Antibody substitutions against a DUF2007 domain

The binder covers a largely helical face of a DUF2007 domain-containing protein from Rhodospirillales, where hydrophobic side chains lie among charged ones, and reaches toward both ends of the chain. It is an antibody Fv. All structures here are modelled, and every effect on binding is a computed judgement of the interface, with nothing measured.

Target sequence: MKELLRSNDVILINWLQVLLKNDGIDTVVFDEYTSVMEGSLGAIQRHIMVSSNQYLNAWKLIKEAGKADQLD

Starting design: VH: DVQLVESGGGLVQPGGSRKLSCAASGFKFKKSEMHWVRQAPEMGLEWVAYISSSGSEKYYGDTVKGRFTISRDNPKNTLFLQMTSLRSEDTAMYYCARTSLLVADTGLAMDYWGQGTSVTVSS VL: NIMLTQSPSSLAVSAGERVTMSCKSTQSLLLSFNGKSDLAWYQQKPGQSPKLLIYWASTRASGVPDRFTGSGSGTDFTLTINSVQPEDLAVYYCHQIYSYWTFGGGTKLEIK

Heavy and light chain residues carry the prefixes H: and L:, numbered sequentially along each chain. Target residues have no prefix. Each candidate is made from and compared with the parent, the best design so far.

Q: What do T to S at position H:106 and S to N at position L:32 do to the starting design?

A: They give a better predicted binder, which becomes the parent. H:106 has no lasting target contact in either form. L:N32 keeps the serine's hydrogen bonds involving backbone at N22 and D23, but trades its side-chain bond to D23 for close packing. L:F33 gains a backbone bond to D23, while L:S99 loses its bond to N57. A snugger CDR-L1 may explain the gain, though neither substitution is tested alone.

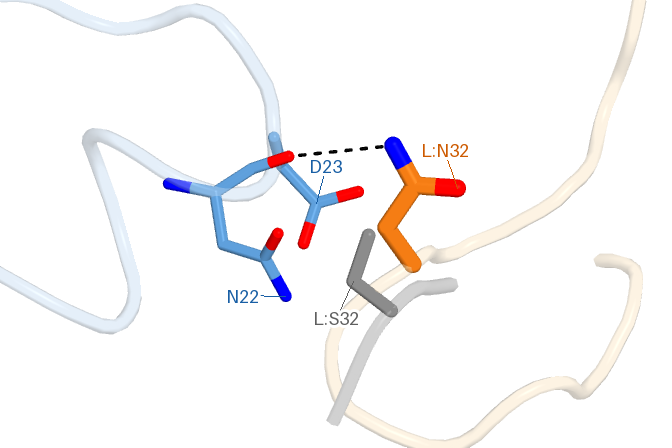
S to N at position L:32 beside N22 and D23, with the old side chain gray, the new one orange and target residues blue. Throughout, dashed lines are the polar contacts of just the one model drawn; the discussion ignores those that don't recur across predictions.

Q: How do V to W at position H:103 and W to I at position L:101 fare?

A: They are expected to hurt badly, and the parent stays. H:V103 rested against E64, and L:W101 against L56 and K60, but the candidate cannot be placed reliably on the target. Added bulk at the first site or the loss of a broad ring at the second could be responsible.

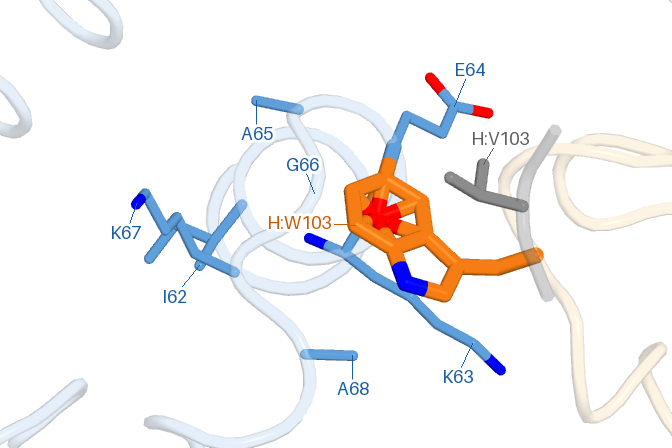
V to W at position H:103, near K63, E64 and A65.

Q: What about S to N at position H:52 with Y to L at position L:100?

A: The pair is predicted to be tolerated without gain, so the parent is kept. H:52 only grazes W59 either way. L:L100 loses the tyrosine's contact with L56 but retains the backbone hydrogen bond to K60, suggesting that the ring is dispensable here.

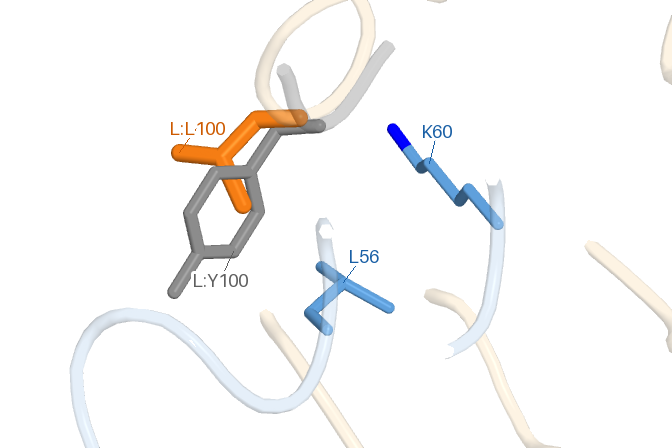
Y to L at position L:100, with L56 and K60.

Q: What follows from E to W at position H:57 and Y to G at position L:100?

A: This candidate is a poorer predicted binder and is dropped. H:W57 still meets Y55 but loses the glutamate's salt bridge to K2 and contact with W59. L:G100 keeps the backbone bond to K60 and gives up L56. Since leucine also gave up L56 without evident cost, the lost salt bridge or glycine's flexibility seems the likelier cause.

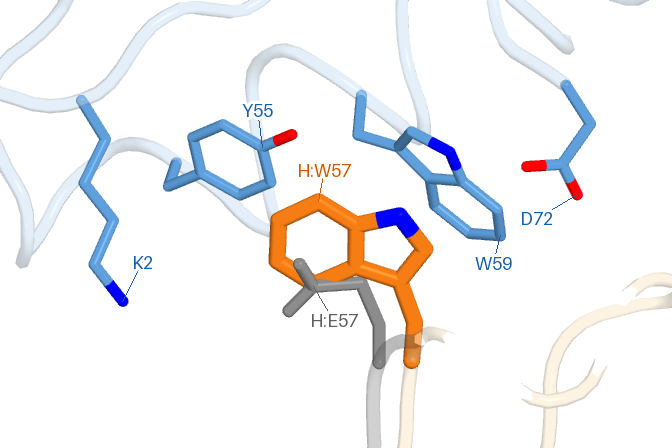
E to W at position H:57, among K2, Y55 and W59.

Q: How does the parent respond to L to Y at position H:108 and S to T at position L:99?

A: Affinity is expected to fall, so neither is kept. H:Y108 lies against K60, K63 and E64 as the leucine did, and L:99 remains marginal near N57. H:Y50 gains contact with L56, while H:E33 loses its hydrogen bond to W59. The larger ring may nudge its neighbours, but the contacts give no clear cause.

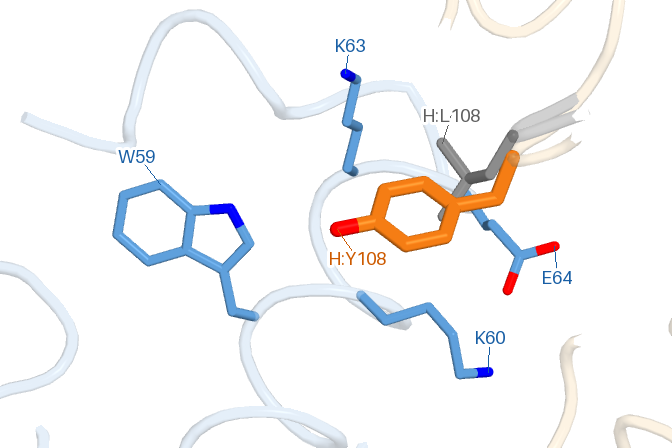
L to Y at position H:108, against K60, K63 and E64.

Q: What happens with E to R at position H:33 and F to I at position L:33?

A: They are predicted to be severely damaging and are discarded. No dependable binding position emerges. In the parent, H:E33 forms a salt bridge with K63 and a hydrogen bond to W59, while L:F33 nestles among L19, L61, E64 and A65. Arginine would face a lysine of like charge, and isoleucine would probably fill that mostly nonpolar patch less well.

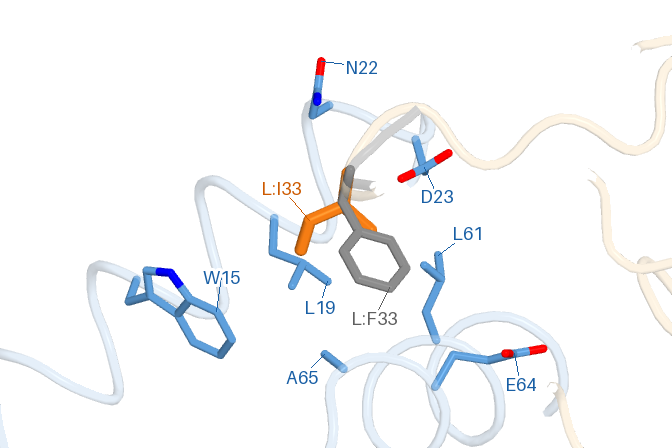
F to I at position L:33, with the candidate overlaid on the parent's pose near L19, L61, E64 and A65.

Q: What is the effect of L to F at position H:108 with F to Y at position L:33?

A: The result is a much poorer predicted binder, and the parent stands. H:F108 keeps K63 and E64 but loses K60. L:Y33 retains the phenylalanine's contacts and adds hydrogen bonds to the backbone of E64 and A65, while L:W56 loses its bond to E64. New hydrogen bonds need not pay for burying a hydroxyl, though either substitution could be at fault.

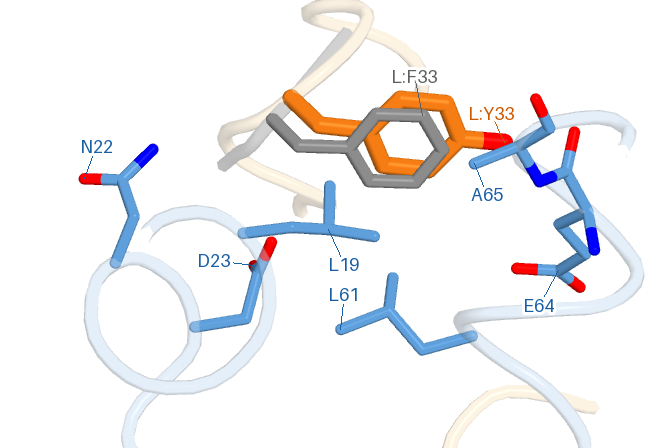
F to Y at position L:33, among L19, L61, E64 and A65.

Q: Where do V to L at position H:103 and L to Y at position L:30 lead?

A: Predicted binding is essentially unchanged, and they are not adopted. H:L103 leans on E64 just as valine did, and L:30 merely brushes D23 with either side chain. Both sites seem to have some spare room.

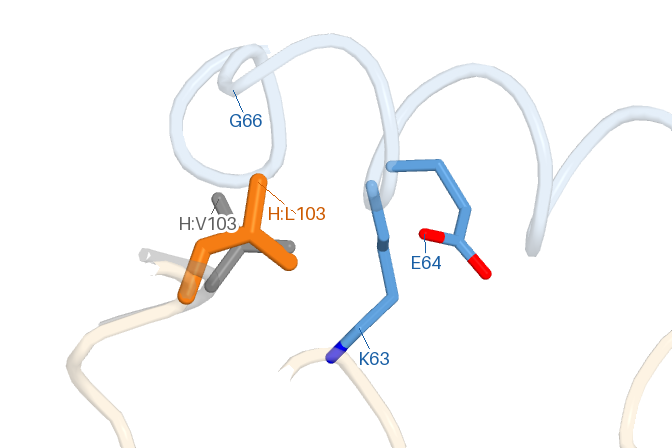
V to L at position H:103, near K63, E64 and G66.

Q: What comes of F to I at position L:33 with D to K at position L:38?

A: A steep drop in affinity is expected, so the parent remains. L:D38 sat close to the similarly charged E64, making lysine look attractive, yet the model finds no trustworthy arrangement for the complex. Both candidates with L:I33 behave this way, which casts suspicion on removing the ring and leaves the lysine's own effect unknown.

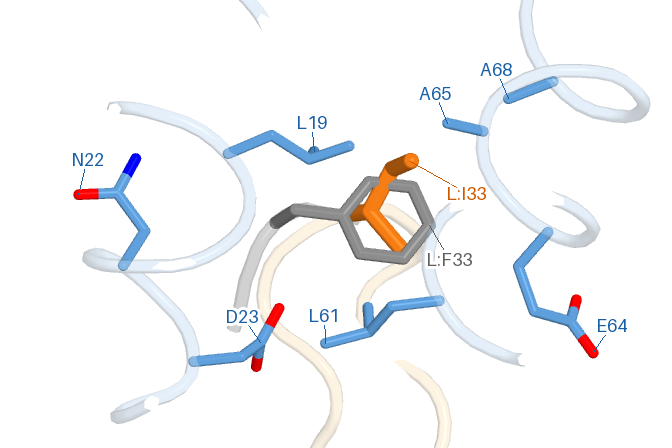
F to I at position L:33, with L19, L61, E64 and A65.

Q: How do S to G at position H:53 and I to V at position L:97 affect binding?

A: They are expected to help, and this candidate is the new parent. H:G53 comes just within reach of D72, where the serine made no consistent contact, and H:S52 settles against W59. L:V97 preserves the backbone hydrogen bond to K60. Trimming side chains may let the loops sit closer, although the contact changes are modest.

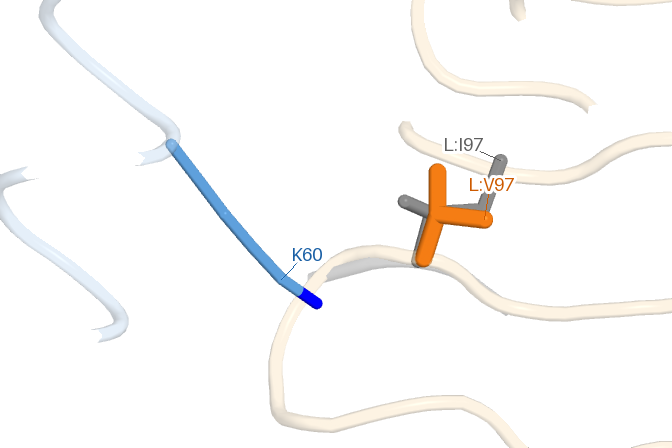
I to V at position L:97, beside K60.

Q: What do K to F at position H:31 and T to E at position H:99 bring?

A: The predicted effect is neutral, leaving the parent in place. H:31 stays clear of the target in both forms. H:E99 turns a glancing contact with K63 into a salt bridge, but the cost of stripping water from the charges may offset it.

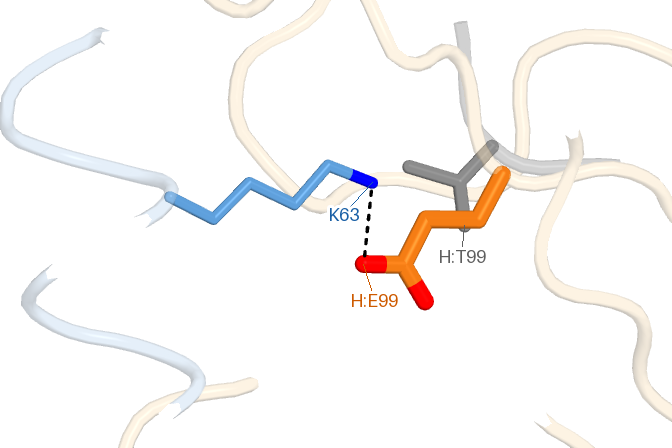
T to E at position H:99, facing K63.

Q: And T to E at position H:99 with V to P at position H:103?

A: This pair is predicted to be advantageous and is carried forward. H:E99 again bridges to K63, and H:P103 rests on K63 where valine rested on E64. L:W56 swaps its hydrogen bond to E64 for packing, and L:L31 loses contact with E64. As the previous candidate had the same salt bridge without gain, proline may contribute by stiffening CDR-H3, alone or together with the glutamate.

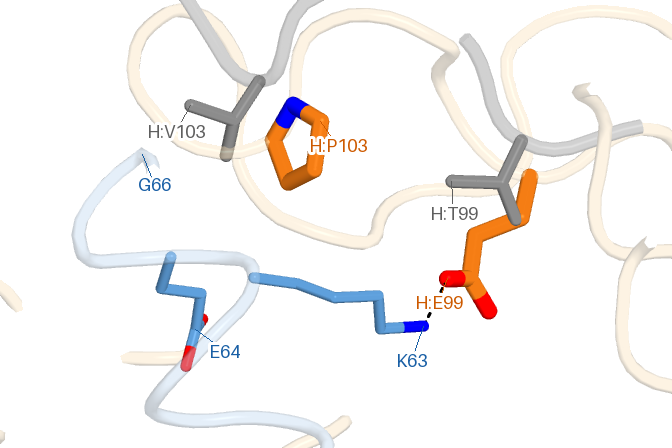
V to P at position H:103 and T to E at position H:99, with K63, E64 and G66.

Q: What results from E to R at position H:99 and S to F at position L:99?

A: They are expected to reduce affinity sharply and are set aside. H:R99 replaces the salt bridge with a positive charge beside K63. H:P103 and H:L108 both lose K63, and H:E33 loses its bond to W59. L:F99 lies against L56 and N57, where the serine hardly reached the target. Repulsion at K63 is the most plausible cause.

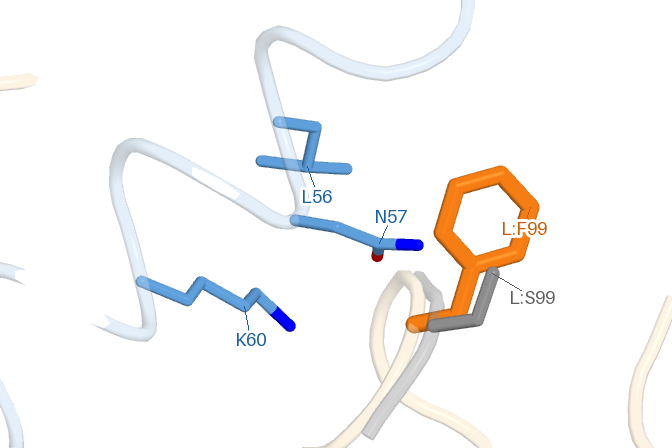
S to F at position L:99, with L56, N57 and K60.

Q: How do F to Y at position L:33 and Y to R at position L:98 compare with the parent?

A: They make a far poorer predicted binder, so the parent holds. L:Y33 again bonds to the backbone of E64 and A65, this time losing its packing against E64. L:R98, like the tyrosine, makes only faint contacts, including with the positive K60. L:Y33 has now accompanied a large loss with two different partners, suggesting that the hydroxyl is unwelcome.

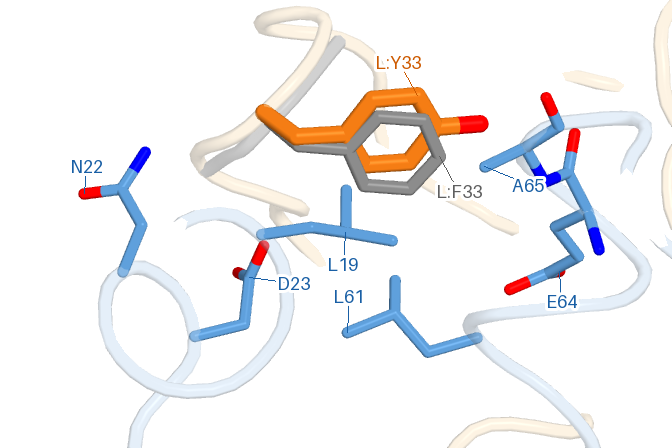
F to Y at position L:33, near L19, D23, L61, E64 and A65.

Q: What happens on making S to E at position H:52 and Y to F at position H:59?

A: The pair is expected to hurt greatly and is not kept. H:E52 presses against W59, and H:F59 extends its contact from L56 to Y55 and W59. However, H:E33 and H:Y50 lose their hydrogen bonds to W59, with H:Y50 bonding to K63 instead, and H:S54 loses its side-chain bond to D72. An extra negative charge near D72 may unsettle this polar network.

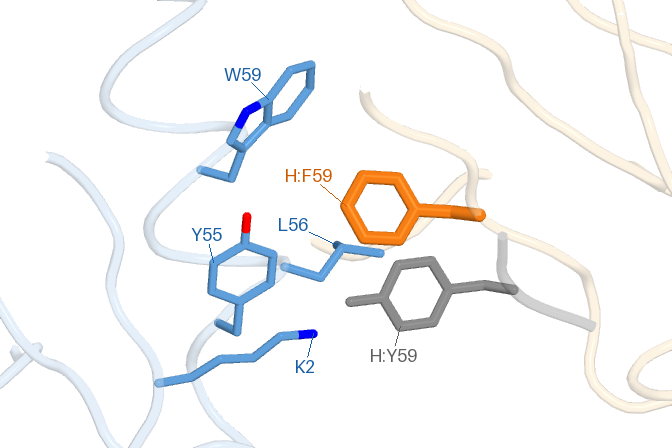
Y to F at position H:59, with Y55, L56 and W59.

Q: What about S to R at position H:56 with L to K at position H:108?

A: Predicted binding weakens, and the parent is retained. H:R56 loses the serine's hydrogen bond to D72 and scarcely reaches it. H:K108 keeps the leucine's contacts and adds a salt bridge to E64, but brings positive charge near K60. H:Y50 also loses its bond to W59, and H:P103 shifts from K63 to E64. These disturbances appear to outweigh the new bridge.

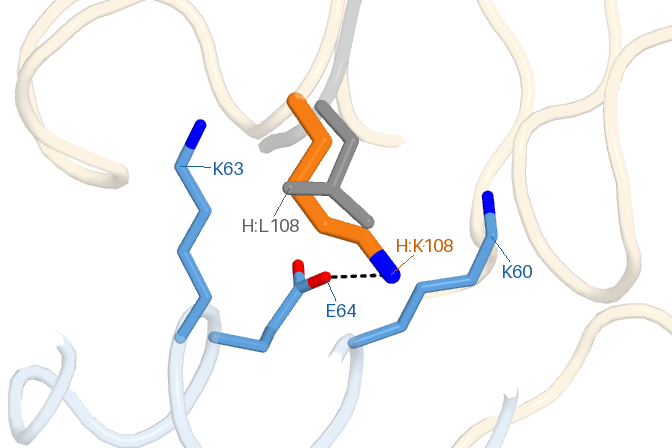
L to K at position H:108, among K60, K63 and E64.

Q: How do S to R at position H:52 and S to H at position H:54 turn out?

A: They are predicted to be tolerated, with no advantage, and the parent stays. H:R52 goes well beyond the serine's light touch, forming a salt bridge with D72 and a hydrogen bond to Y55 while lying against W59. H:H54 keeps a side-chain bond to D72 but loses the backbone one. H:S56 loses its bond to D72, and H:E33 loses its bond to W59 and sits near the acidic D72. Gains and losses seem to cancel.

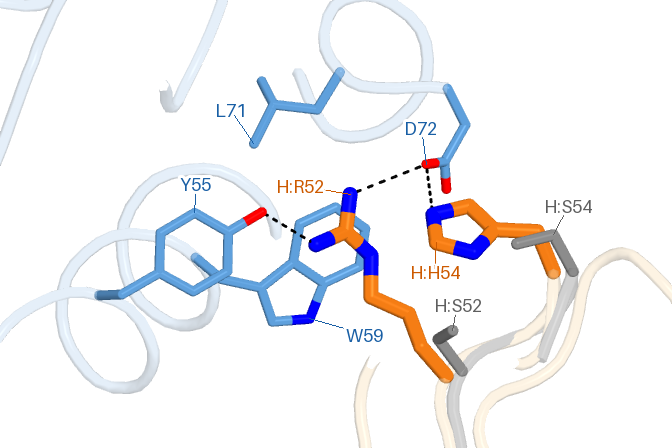
S to R at position H:52 and S to H at position H:54, with Y55, W59 and D72.

Q: What do L to E at position H:108 and Y to S at position L:98 do?

A: They are predicted to be highly damaging and are dropped. The candidate has no convincing placement on the target. H:L108 lay across K60, K63 and E64, so glutamate would remove nonpolar cover and put negative charge by E64. L:Y98 only skimmed N57 and K60, but its ring may support the loop.

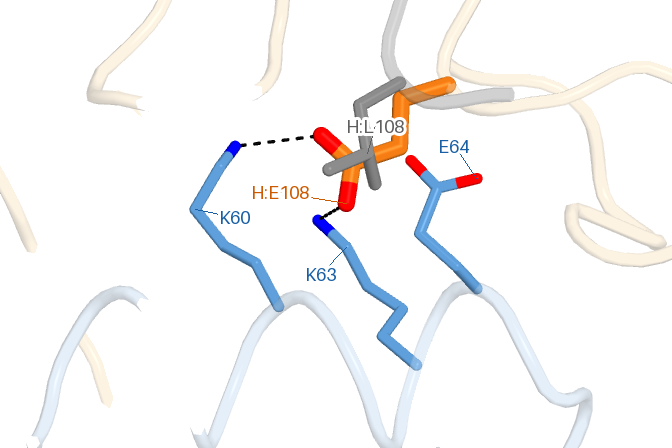
L to E at position H:108, near K60, K63 and E64.

The best design overall is the parent that adds H:E99 and H:P103 to the earlier H:S106, L:N32, H:G53 and L:V97. It is a far better predicted binder than the start, with a confidently modelled interface.

Final design: VH: DVQLVESGGGLVQPGGSRKLSCAASGFKFKKSEMHWVRQAPEMGLEWVAYISGSGSEKYYGDTVKGRFTISRDNPKNTLFLQMTSLRSEDTAMYYCARESLLPADSGLAMDYWGQGTSVTVSS VL: NIMLTQSPSSLAVSAGERVTMSCKSTQSLLLNFNGKSDLAWYQQKPGQSPKLLIYWASTRASGVPDRFTGSGSGTDFTLTINSVQPEDLAVYYCHQVYSYWTFGGGTKLEIK

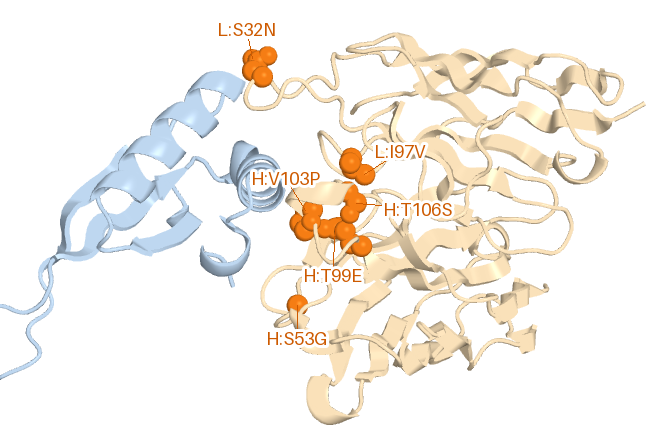
The whole final complex, with the target pale blue, the binder pale orange and side chains that differ from the start shown as orange spheres.

Because substitutions came in pairs, what this target wants is inferred from patterns. The predictions favor acidic residues at H:33 and H:99 facing K63, with proline at H:103 alongside, and glutamate at H:57 facing K2. They favor phenylalanine at L:33 against L19, L61 and A65, leucine at H:108 across the nonpolar stems of K60, K63 and E64, and tryptophan at L:101 over L56 and K60. Around the edges, they favor asparagine at L:32 by N22 and D23, glycine at H:53 and serines at H:54 and H:56 by D72, and backbone hydrogen bonds from L:97 and L:100 to K60.

The predictions argue against positive charge facing K63, isoleucine or tyrosine at L:33, aromatic or charged residues at H:108, and perhaps glutamate at H:52. An added salt bridge or hydrogen bond is no guarantee of better predicted binding, especially when it displaces contacts already in place.